# Substitutions in a nanobody against a Bacillales receiver domain protein

The target is a cyclic-phosphate processing Receiver domain-containing protein from Bacillales, possibly one domain of the full protein, and the binder is a nanobody of 118 residues. All structures and outcomes are computed rather than measured, with each effect obtained by comparing how predicted interfaces rank.

Target sequence: MEQRNIFLDDVRPSPDDHILVTTAEDCMLLLKENLPVYHLSLDHDLGSKHTNGFEVVLFLLKNKTFPKRITIHSANAPAGKKMYNHLIDAKRAGVLPAHVKVFHRPLPIRFP

Starting design: QVQLVESGGGLVQPGGSLRLSCAASGFTFSEHAMIWVRQAPGKGPEWIAYILEGVTIFRDDSTKGRFTISRDNAKNTLYLQMTSLKPEDTALYYCARPGHGEGPEAYRGPGTQVTVSS

Predicted starting complex, target first:
Amino acid sequence: MEQRNIFLDDVRPSPDDHILVTTAEDCMLLLKENLPVYHLSLDHDLGSKHTNGFEVVLFLLKNKTFPKRITIHSANAPAGKKMYNHLIDAKRAGVLPAHVKVFHRPLPIRFP
Amino acid sequence: QVQLVESGGGLVQPGGSLRLSCAASGFTFSEHAMIWVRQAPGKGPEWIAYILEGVTIFRDDSTKGRFTISRDNAKNTLYLQMTSLKPEDTALYYCARPGHGEGPEAYRGPGTQVTVSS
Repeated sequence: MEQRNIFLDDVRPSPDDHILVTTAEDCMLLLKENLPVYHLSLDHDLGSKHTNGFEVVLFLLKNKTFPKRITIHSANAPAGKKMYNHLIDAKRAGVLPAHVKVFHRPLPIRFP
Repeated sequence: QVQLVESGGGLVQPGGSLRLSCAASGFTFSEHAMIWVRQAPGKGPEWIAYILEGVTIFRDDSTKGRFTISRDNAKNTLYLQMTSLKPEDTALYYCARPGHGEGPEAYRGPGTQVTVSS
């Protein structure tokens, strides 16, 4: 069964094997599809202070929609760390499944 | 100094209702996820409900239909409204602030006892 990789960033090009989305809304619409997502890589700053990558973190938790791997790649170190810490805290609390891997990798963005 | 203090527990008959409160101090309450956890006699702790930025998550559908988690950031207070209580809900209920990603620091209160008995 084919798995998808999604890269949310309004500035940088996506890795070759990732679908580029440039808004949190489009990212969430893609995540609502029934196709499995292996890797989701998220930026925070998306060109609007009212719609940022943190909304995708909230969406994942609310809808219990968990890619096998989640990377926070934002160059905004405080905001990126906040996104990462919330996911890790949710994992430690058992809200996020233990098998979901979460990474904070601002640069470079290459994944095995 | 982080403090979490629960209140509102007690003895209630099946079908009854209780509202639990968790007063928080010593940290910026609005910036943190909060969680209600319960521990029944002879069992391990069990998270019930989680709230982050107005998003609420329940571990089980059975509690989702009977319990409501909410928070008042102006009062630094977390709530758990419980209705249609059953004997199986008997437990020590406590609130917790989950740990940060770089440390093992979860903070929890001492808890408030809920006993559902005829």

Numbering runs sequentially along each chain and follows no antibody scheme.

The starting design rests largely on CDR2. Binder L52, E53, V55 and I57 cover a mostly hydrophobic surface formed by target F54, L58, L61, K62, H86 and V95, while the backbone of binder F58 hydrogen-bonds to target K64. Binder Y50 lies against target A90 and V95, and framework residue W47 meets the target loop at G94 and V95. From CDR3, P98 touches target D89, the H100 backbone hydrogen-bonds to target D89 and R92, and E102 forms a salt bridge with target K81.

Each trial makes a substitution in the template, meaning the best design so far, and is compared with it.

## 1. P104->G

P104->G in CDR3 ranks higher and becomes the template. The proline has no stable contact, and the glycine only grazes target R92. Nearby, binder E102 trades its salt bridge with target K81 for a hydrogen bond to target Y84, and the binder H100 backbone lets go of target R92. Since glycine adds so little contact, the benefit may come from freeing the loop to settle differently.

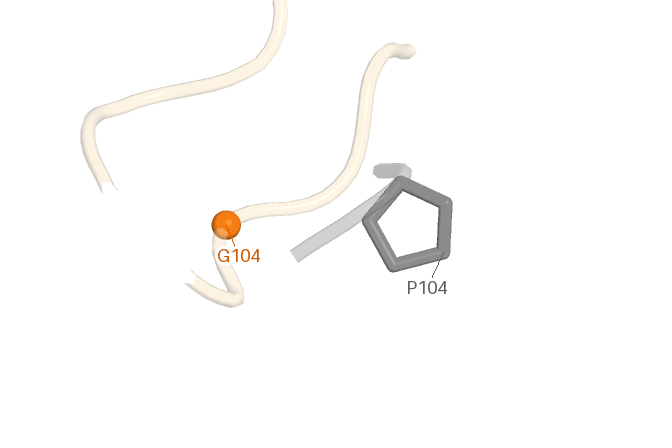
Close-up of P104->G with the old binder laid onto the new pose, using gray for the old side chain, orange for the new and blue for target residues, though none is near enough to draw here. Only one of the repeated predictions is pictured each time, with dashes for its possible hydrogen bonds; the text counts only contacts that most of the models share.

## 2. I57->M

The predicted effect of I57->M in CDR2 is negative, so isoleucine stays. Methionine keeps the contacts with target L61 and V95 and also reaches K64, but binder P98 loses touch with target D89 and A93. A longer, more flexible side chain may seat the nanobody less well despite its extra reach.

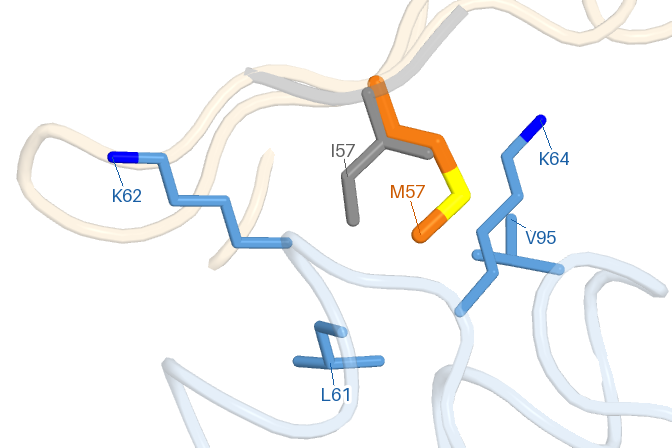
I57->M beside target L61, K62, K64 and V95.

## 3. E105->F

With E105->F in CDR3, the design ranks higher, and the substitution is carried forward. Glutamate has no lasting partner, whereas phenylalanine rests against A93 in a target helix. Backbone hydrogen bonds from binder H100 and G101 to target D89 disappear, as does the contact of binder I57 with target V95. The gain could reflect the new nonpolar contact, the removal of a negative charge, or both.

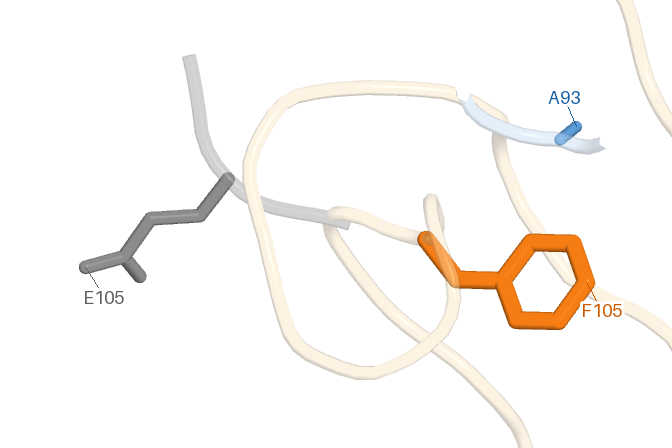
E105->F and target A93, with the old binder superimposed on the new pose.

## 4. L52->F

L52->F in CDR2 ranks far lower and is dropped. Leucine sits against target L58 and H86, and phenylalanine touches both plus F54. However, binder E53 loses target F54 and L58, and binder Y50 loses target A90. The ring seems to make room for itself at its neighbours' expense.

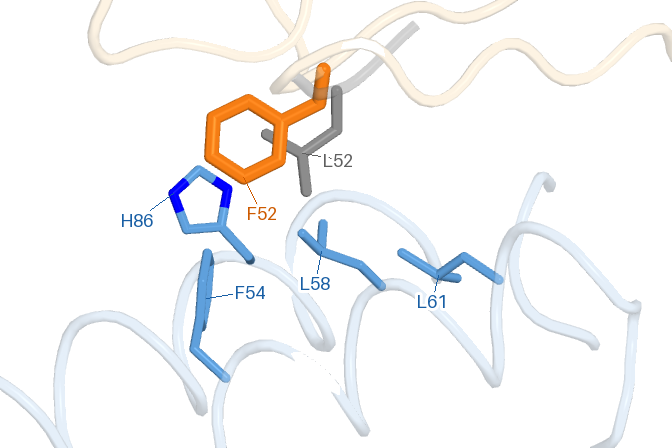
L52->F among target F54, L58, L61 and H86.

## 5. H100->G

H100->G in CDR3 has a negative predicted effect, and the template keeps histidine. The histidine lies against target R92, while glycine only brushes D89 and R92. Losing the ring's contact surface is the simplest explanation, although more flexibility in an already glycine-rich loop may also have a cost.

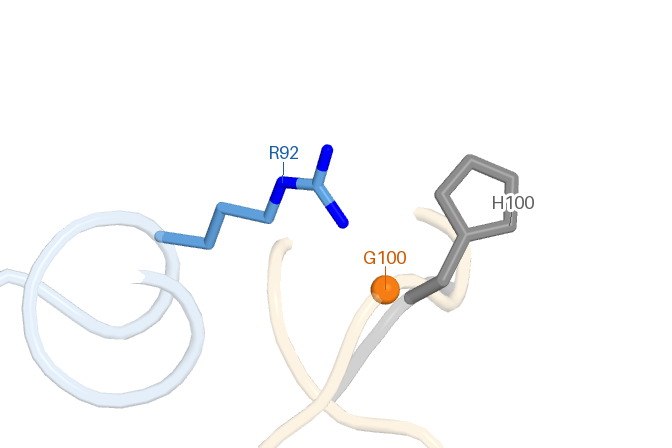
H100->G next to target R92.

## 6. F105->I

F105->I leaves the ranking about level, so phenylalanine remains in CDR3. Isoleucine does not hold the contact with target A93. Binder P98 also loses that residue, and binder W47 loses a hydrogen bond to the target G94 backbone, while binder I57 regains target V95. Because the ring proves dispensable, the gain in trial 3 may owe more to removing glutamate than to touching the target's alanine.

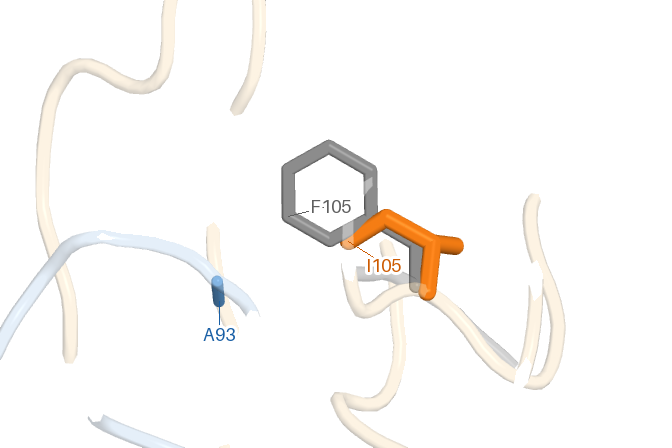
F105->I shown with target A93.

## 7. V55->L

The predicted effect of V55->L in CDR2 is strongly negative, and valine is retained. Valine nestles against the target's helical residues L58, L61 and K62. With leucine, the nanobody cannot be placed reliably, so there are no new contacts to interpret. One possibility is that the short, branched valine already fills the available space.

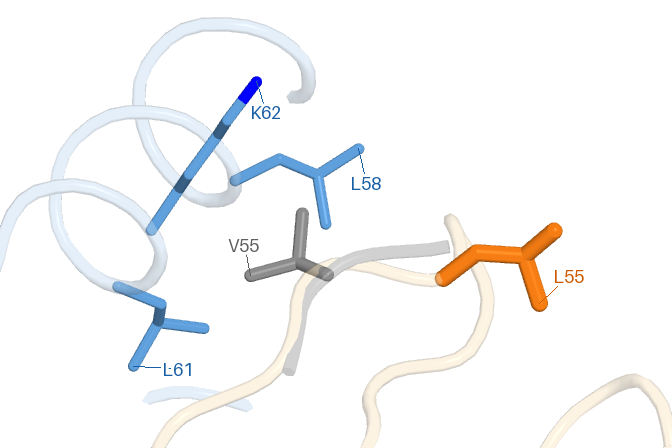
The V55->L variant laid onto the earlier design's pose, with target L58, L61 and K62.

## 8. T56->P

T56->P in CDR2 has a positive predicted effect and joins the template. Threonine makes no persistent contact, and proline only skims target K62. The clearer changes are next door, where binder L52 gains target F54 and binder I57 gains target K62. Proline restricts the backbone and may hold CDR2 in a shape that presents these hydrophobic side chains better.

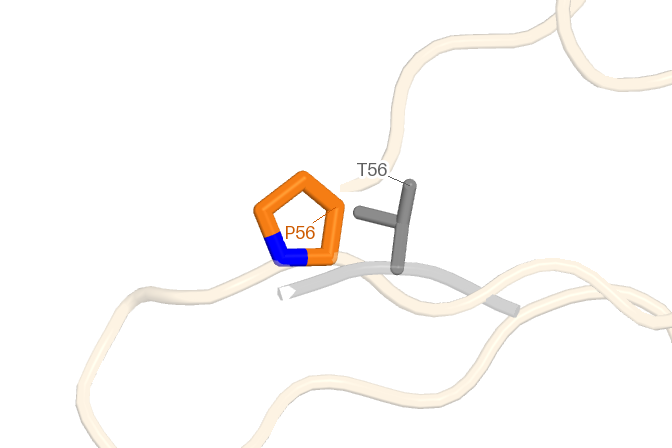
Close-up of T56->P, with no target residue near enough to be drawn.

## 9. L52->Y

L52->Y ranks far below the template, which keeps leucine. Tyrosine meets the same target residues, F54, L58 and H86. Binder Y50 exchanges target A90 for L61, and binder E53 loses target F54. The losses resemble those seen with phenylalanine, suggesting that an aromatic ring is too bulky for this part of CDR2.

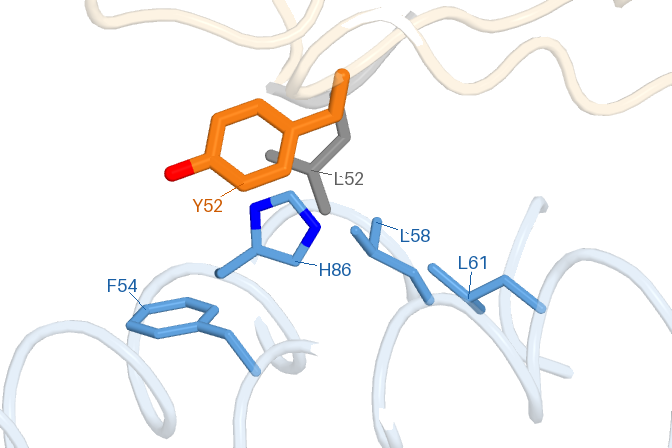
L52->Y surrounded by target F54, L58, L61 and H86.

## 10. L52->V

The predicted effect of L52->V is roughly neutral, and the template is unchanged. The shorter valine keeps target L58 and H86 but no longer reaches F54, while binder Y50 gains a hydrogen bond to the backbone of target A90. These changes may offset each other. The position appears to accept a smaller aliphatic side chain much more readily than a ring.

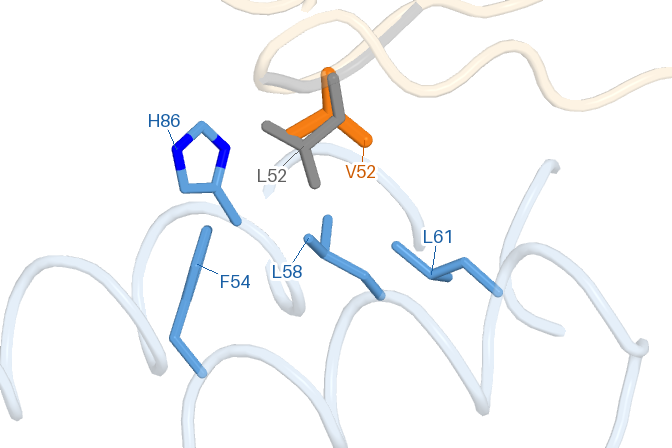
L52->V with target F54, L58, L61 and H86.

## 11. E53->Y

E53->Y in CDR2 ranks far lower and is not kept. In the current template, glutamate leans on target F54 and forms a salt bridge with target K82. Tyrosine retains F54 and both touches and hydrogen-bonds to target H86, but the salt bridge is gone and binder L52 loses target F54. The new contacts apparently cannot replace the charge pair.

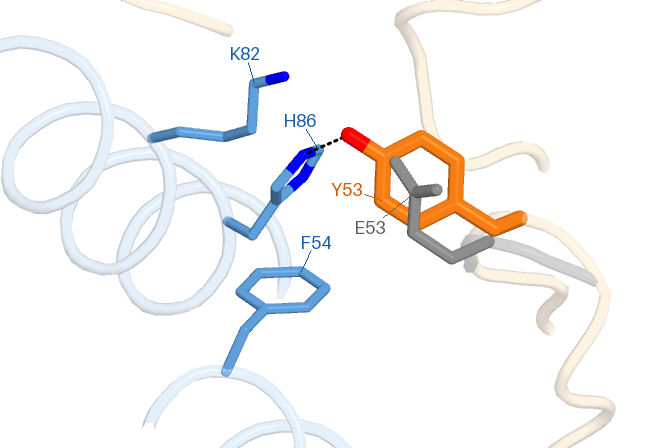
E53->Y near target F54, K82 and H86.

## 12. G103->E

For G103->E in CDR3 the predicted effect is negative, so glycine stays. Either residue makes only glancing contact with target R92. Binder H100 gains a hydrogen bond to target D89, and the binder G101 backbone bonds to target D89 and R92. Meanwhile, binder L52 loses target F54 and binder F105 loses target A93. These mixed changes do not clearly explain the result, though an added acid may be unfavorable in a loop that passes the target's aspartate.

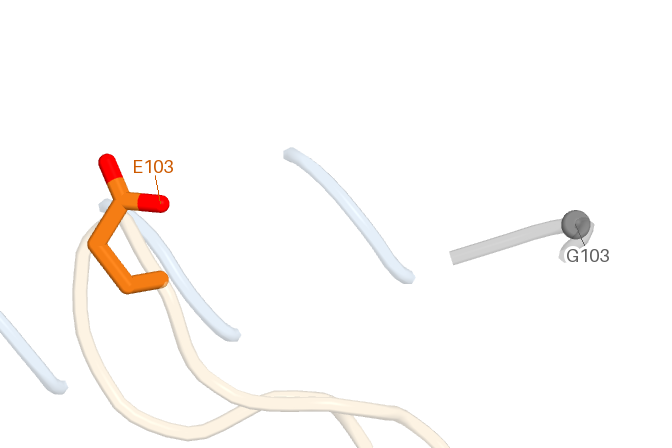
G103->E with the old binder overlaid on the new pose and no target residue within drawing distance.

## 13. I57->Y

I57->Y ranks lower, leaving the template as it is. Like isoleucine, tyrosine contacts target L61 and K62, and it adds a hydrogen bond to the backbone of target L58. Yet the backbone bond from binder F58 to target K64 is lost, along with the contact of binder L52 with target F54. As with methionine, a longer side chain here seems to disturb contacts elsewhere.

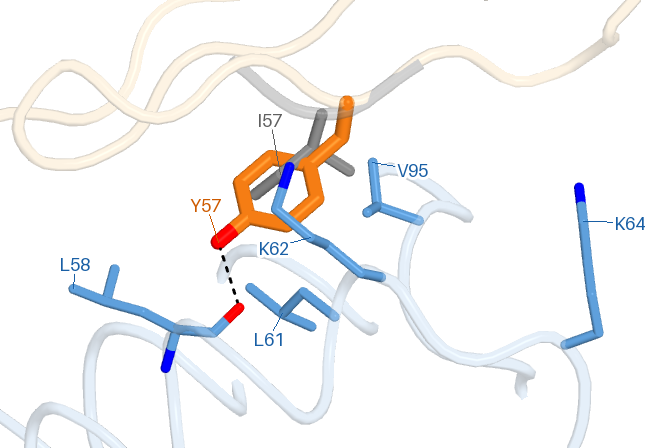
I57->Y alongside target L58, L61, K62, K64 and V95.

## 14. P98->Y

P98->Y in CDR3 has a large negative predicted effect and is set aside. Proline fits against target D89 and A93, whereas the tyrosine variant has no trustworthy placement on the target. Either the added bulk or the loss of proline's backbone constraint could be responsible, and this trial cannot separate them.

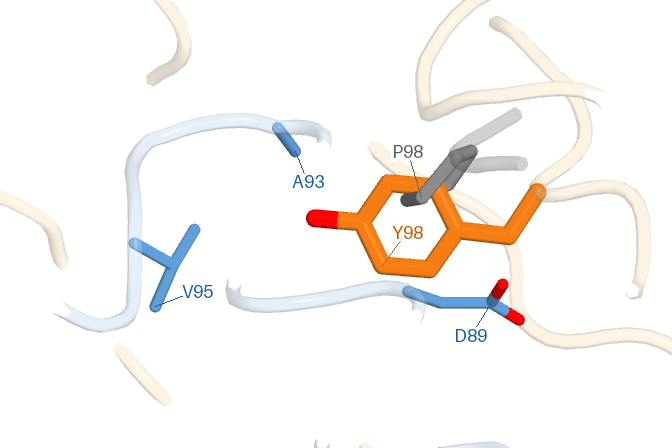
P98->Y with target D89, A93 and V95.

## 15. E53->R

With E53->R the design ranks far lower, so glutamate is kept. The contact with target F54 and the salt bridge with target K82 both vanish, and arginine finds no stable partner. The nanobody also shifts, and binder F105 leaves target A93. Repulsion from the target's lysine is plausible, and together with the tyrosine result this points to a preference for an acid here.

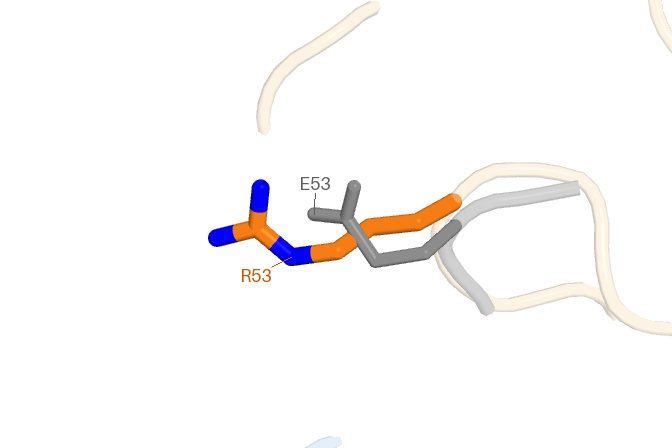
E53->R with the old binder laid onto the new pose, where no target residue is close enough to appear.

## 16. E31->D

E31->D in CDR1 makes essentially no difference to the ranking and is not adopted. Both acids make only faint contact with target H86. Shortening a peripheral side chain while keeping its charge probably changes little that the target encounters.

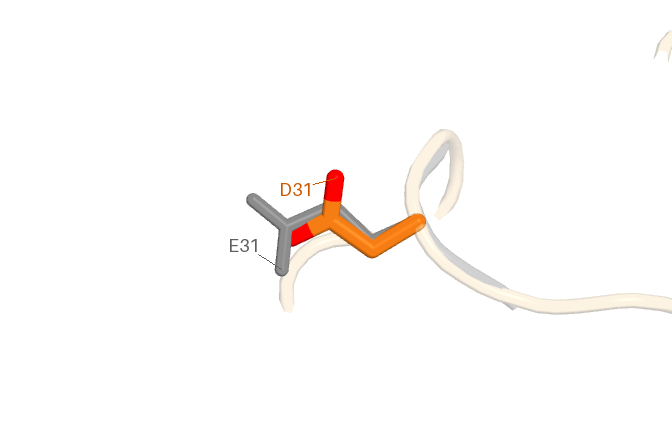
Close-up of E31->D, with no target residue in drawing range.

## 17. L52->K

The predicted effect of L52->K is strongly negative, and leucine stays. Leucine contacts target F54, L58 and H86, but the lysine variant yields no dependable arrangement of the complex. A likely reason is the cost of burying a long, charged side chain in a largely hydrophobic patch, although no contacts are available to confirm it.

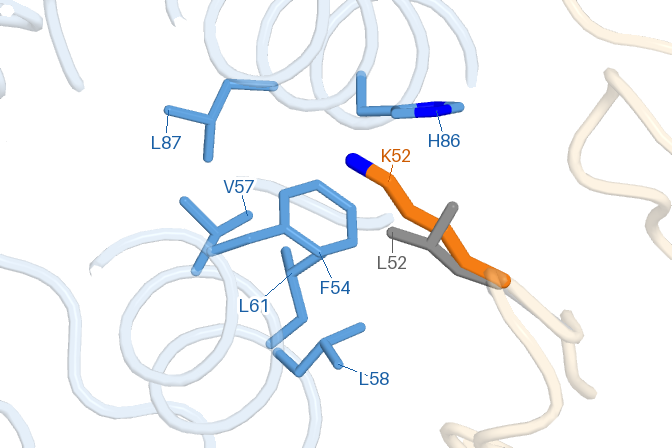
The L52->K variant placed on the earlier design's pose, with target F54, V57, L58, L61, H86 and L87.

## The resulting design

The best design overall carries T56->P + P104->G + E105->F. It ranks far higher than the start, and its interface is predicted with confidence.

Final sequence: QVQLVESGGGLVQPGGSLRLSCAASGFTFSEHAMIWVRQAPGKGPEWIAYILEGVPIFRDDSTKGRFTISRDNAKNTLYLQMTSLKPEDTALYYCARPGHGEGGFAYRGPGTQVTVSS

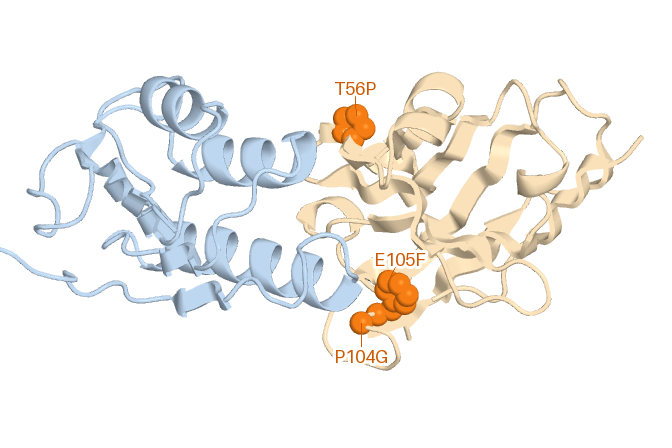
The whole final complex, with the target in pale blue, the binder in pale orange and the side chains that differ from the start as orange spheres.

## What this target wants from a binder

The predictions favor compact aliphatic side chains in CDR2 against the helical surface of target F54, L58, L61, K62 and H86. That means leucine or valine at binder position 52, valine at 55 and isoleucine at 57. Beside them, glutamate is preferred at 53, where it pairs with target K82. Binder W47 and Y50 cover target A90, G94 and V95, and the binder F58 backbone bonds to target K64, although these binder positions are untested.

In CDR3, the predictions favor proline at 98 against target D89 and A93, histidine over glycine at 100, and a hydrophobic residue in place of glutamate at 105, where phenylalanine and isoleucine rank alike. Loop shape also appears to matter, since proline at binder position 56 and glycine at 104 each help while hardly meeting the target.

The substitutions to avoid in the binder, according to the predictions, are aromatic rings or lysine at 52, tyrosine or arginine at 53, longer side chains at 55 and 57, tyrosine at 98 and glutamate at 103. Several of these add contacts and still rank lower, so a new contact is best judged together with what its neighbours lose.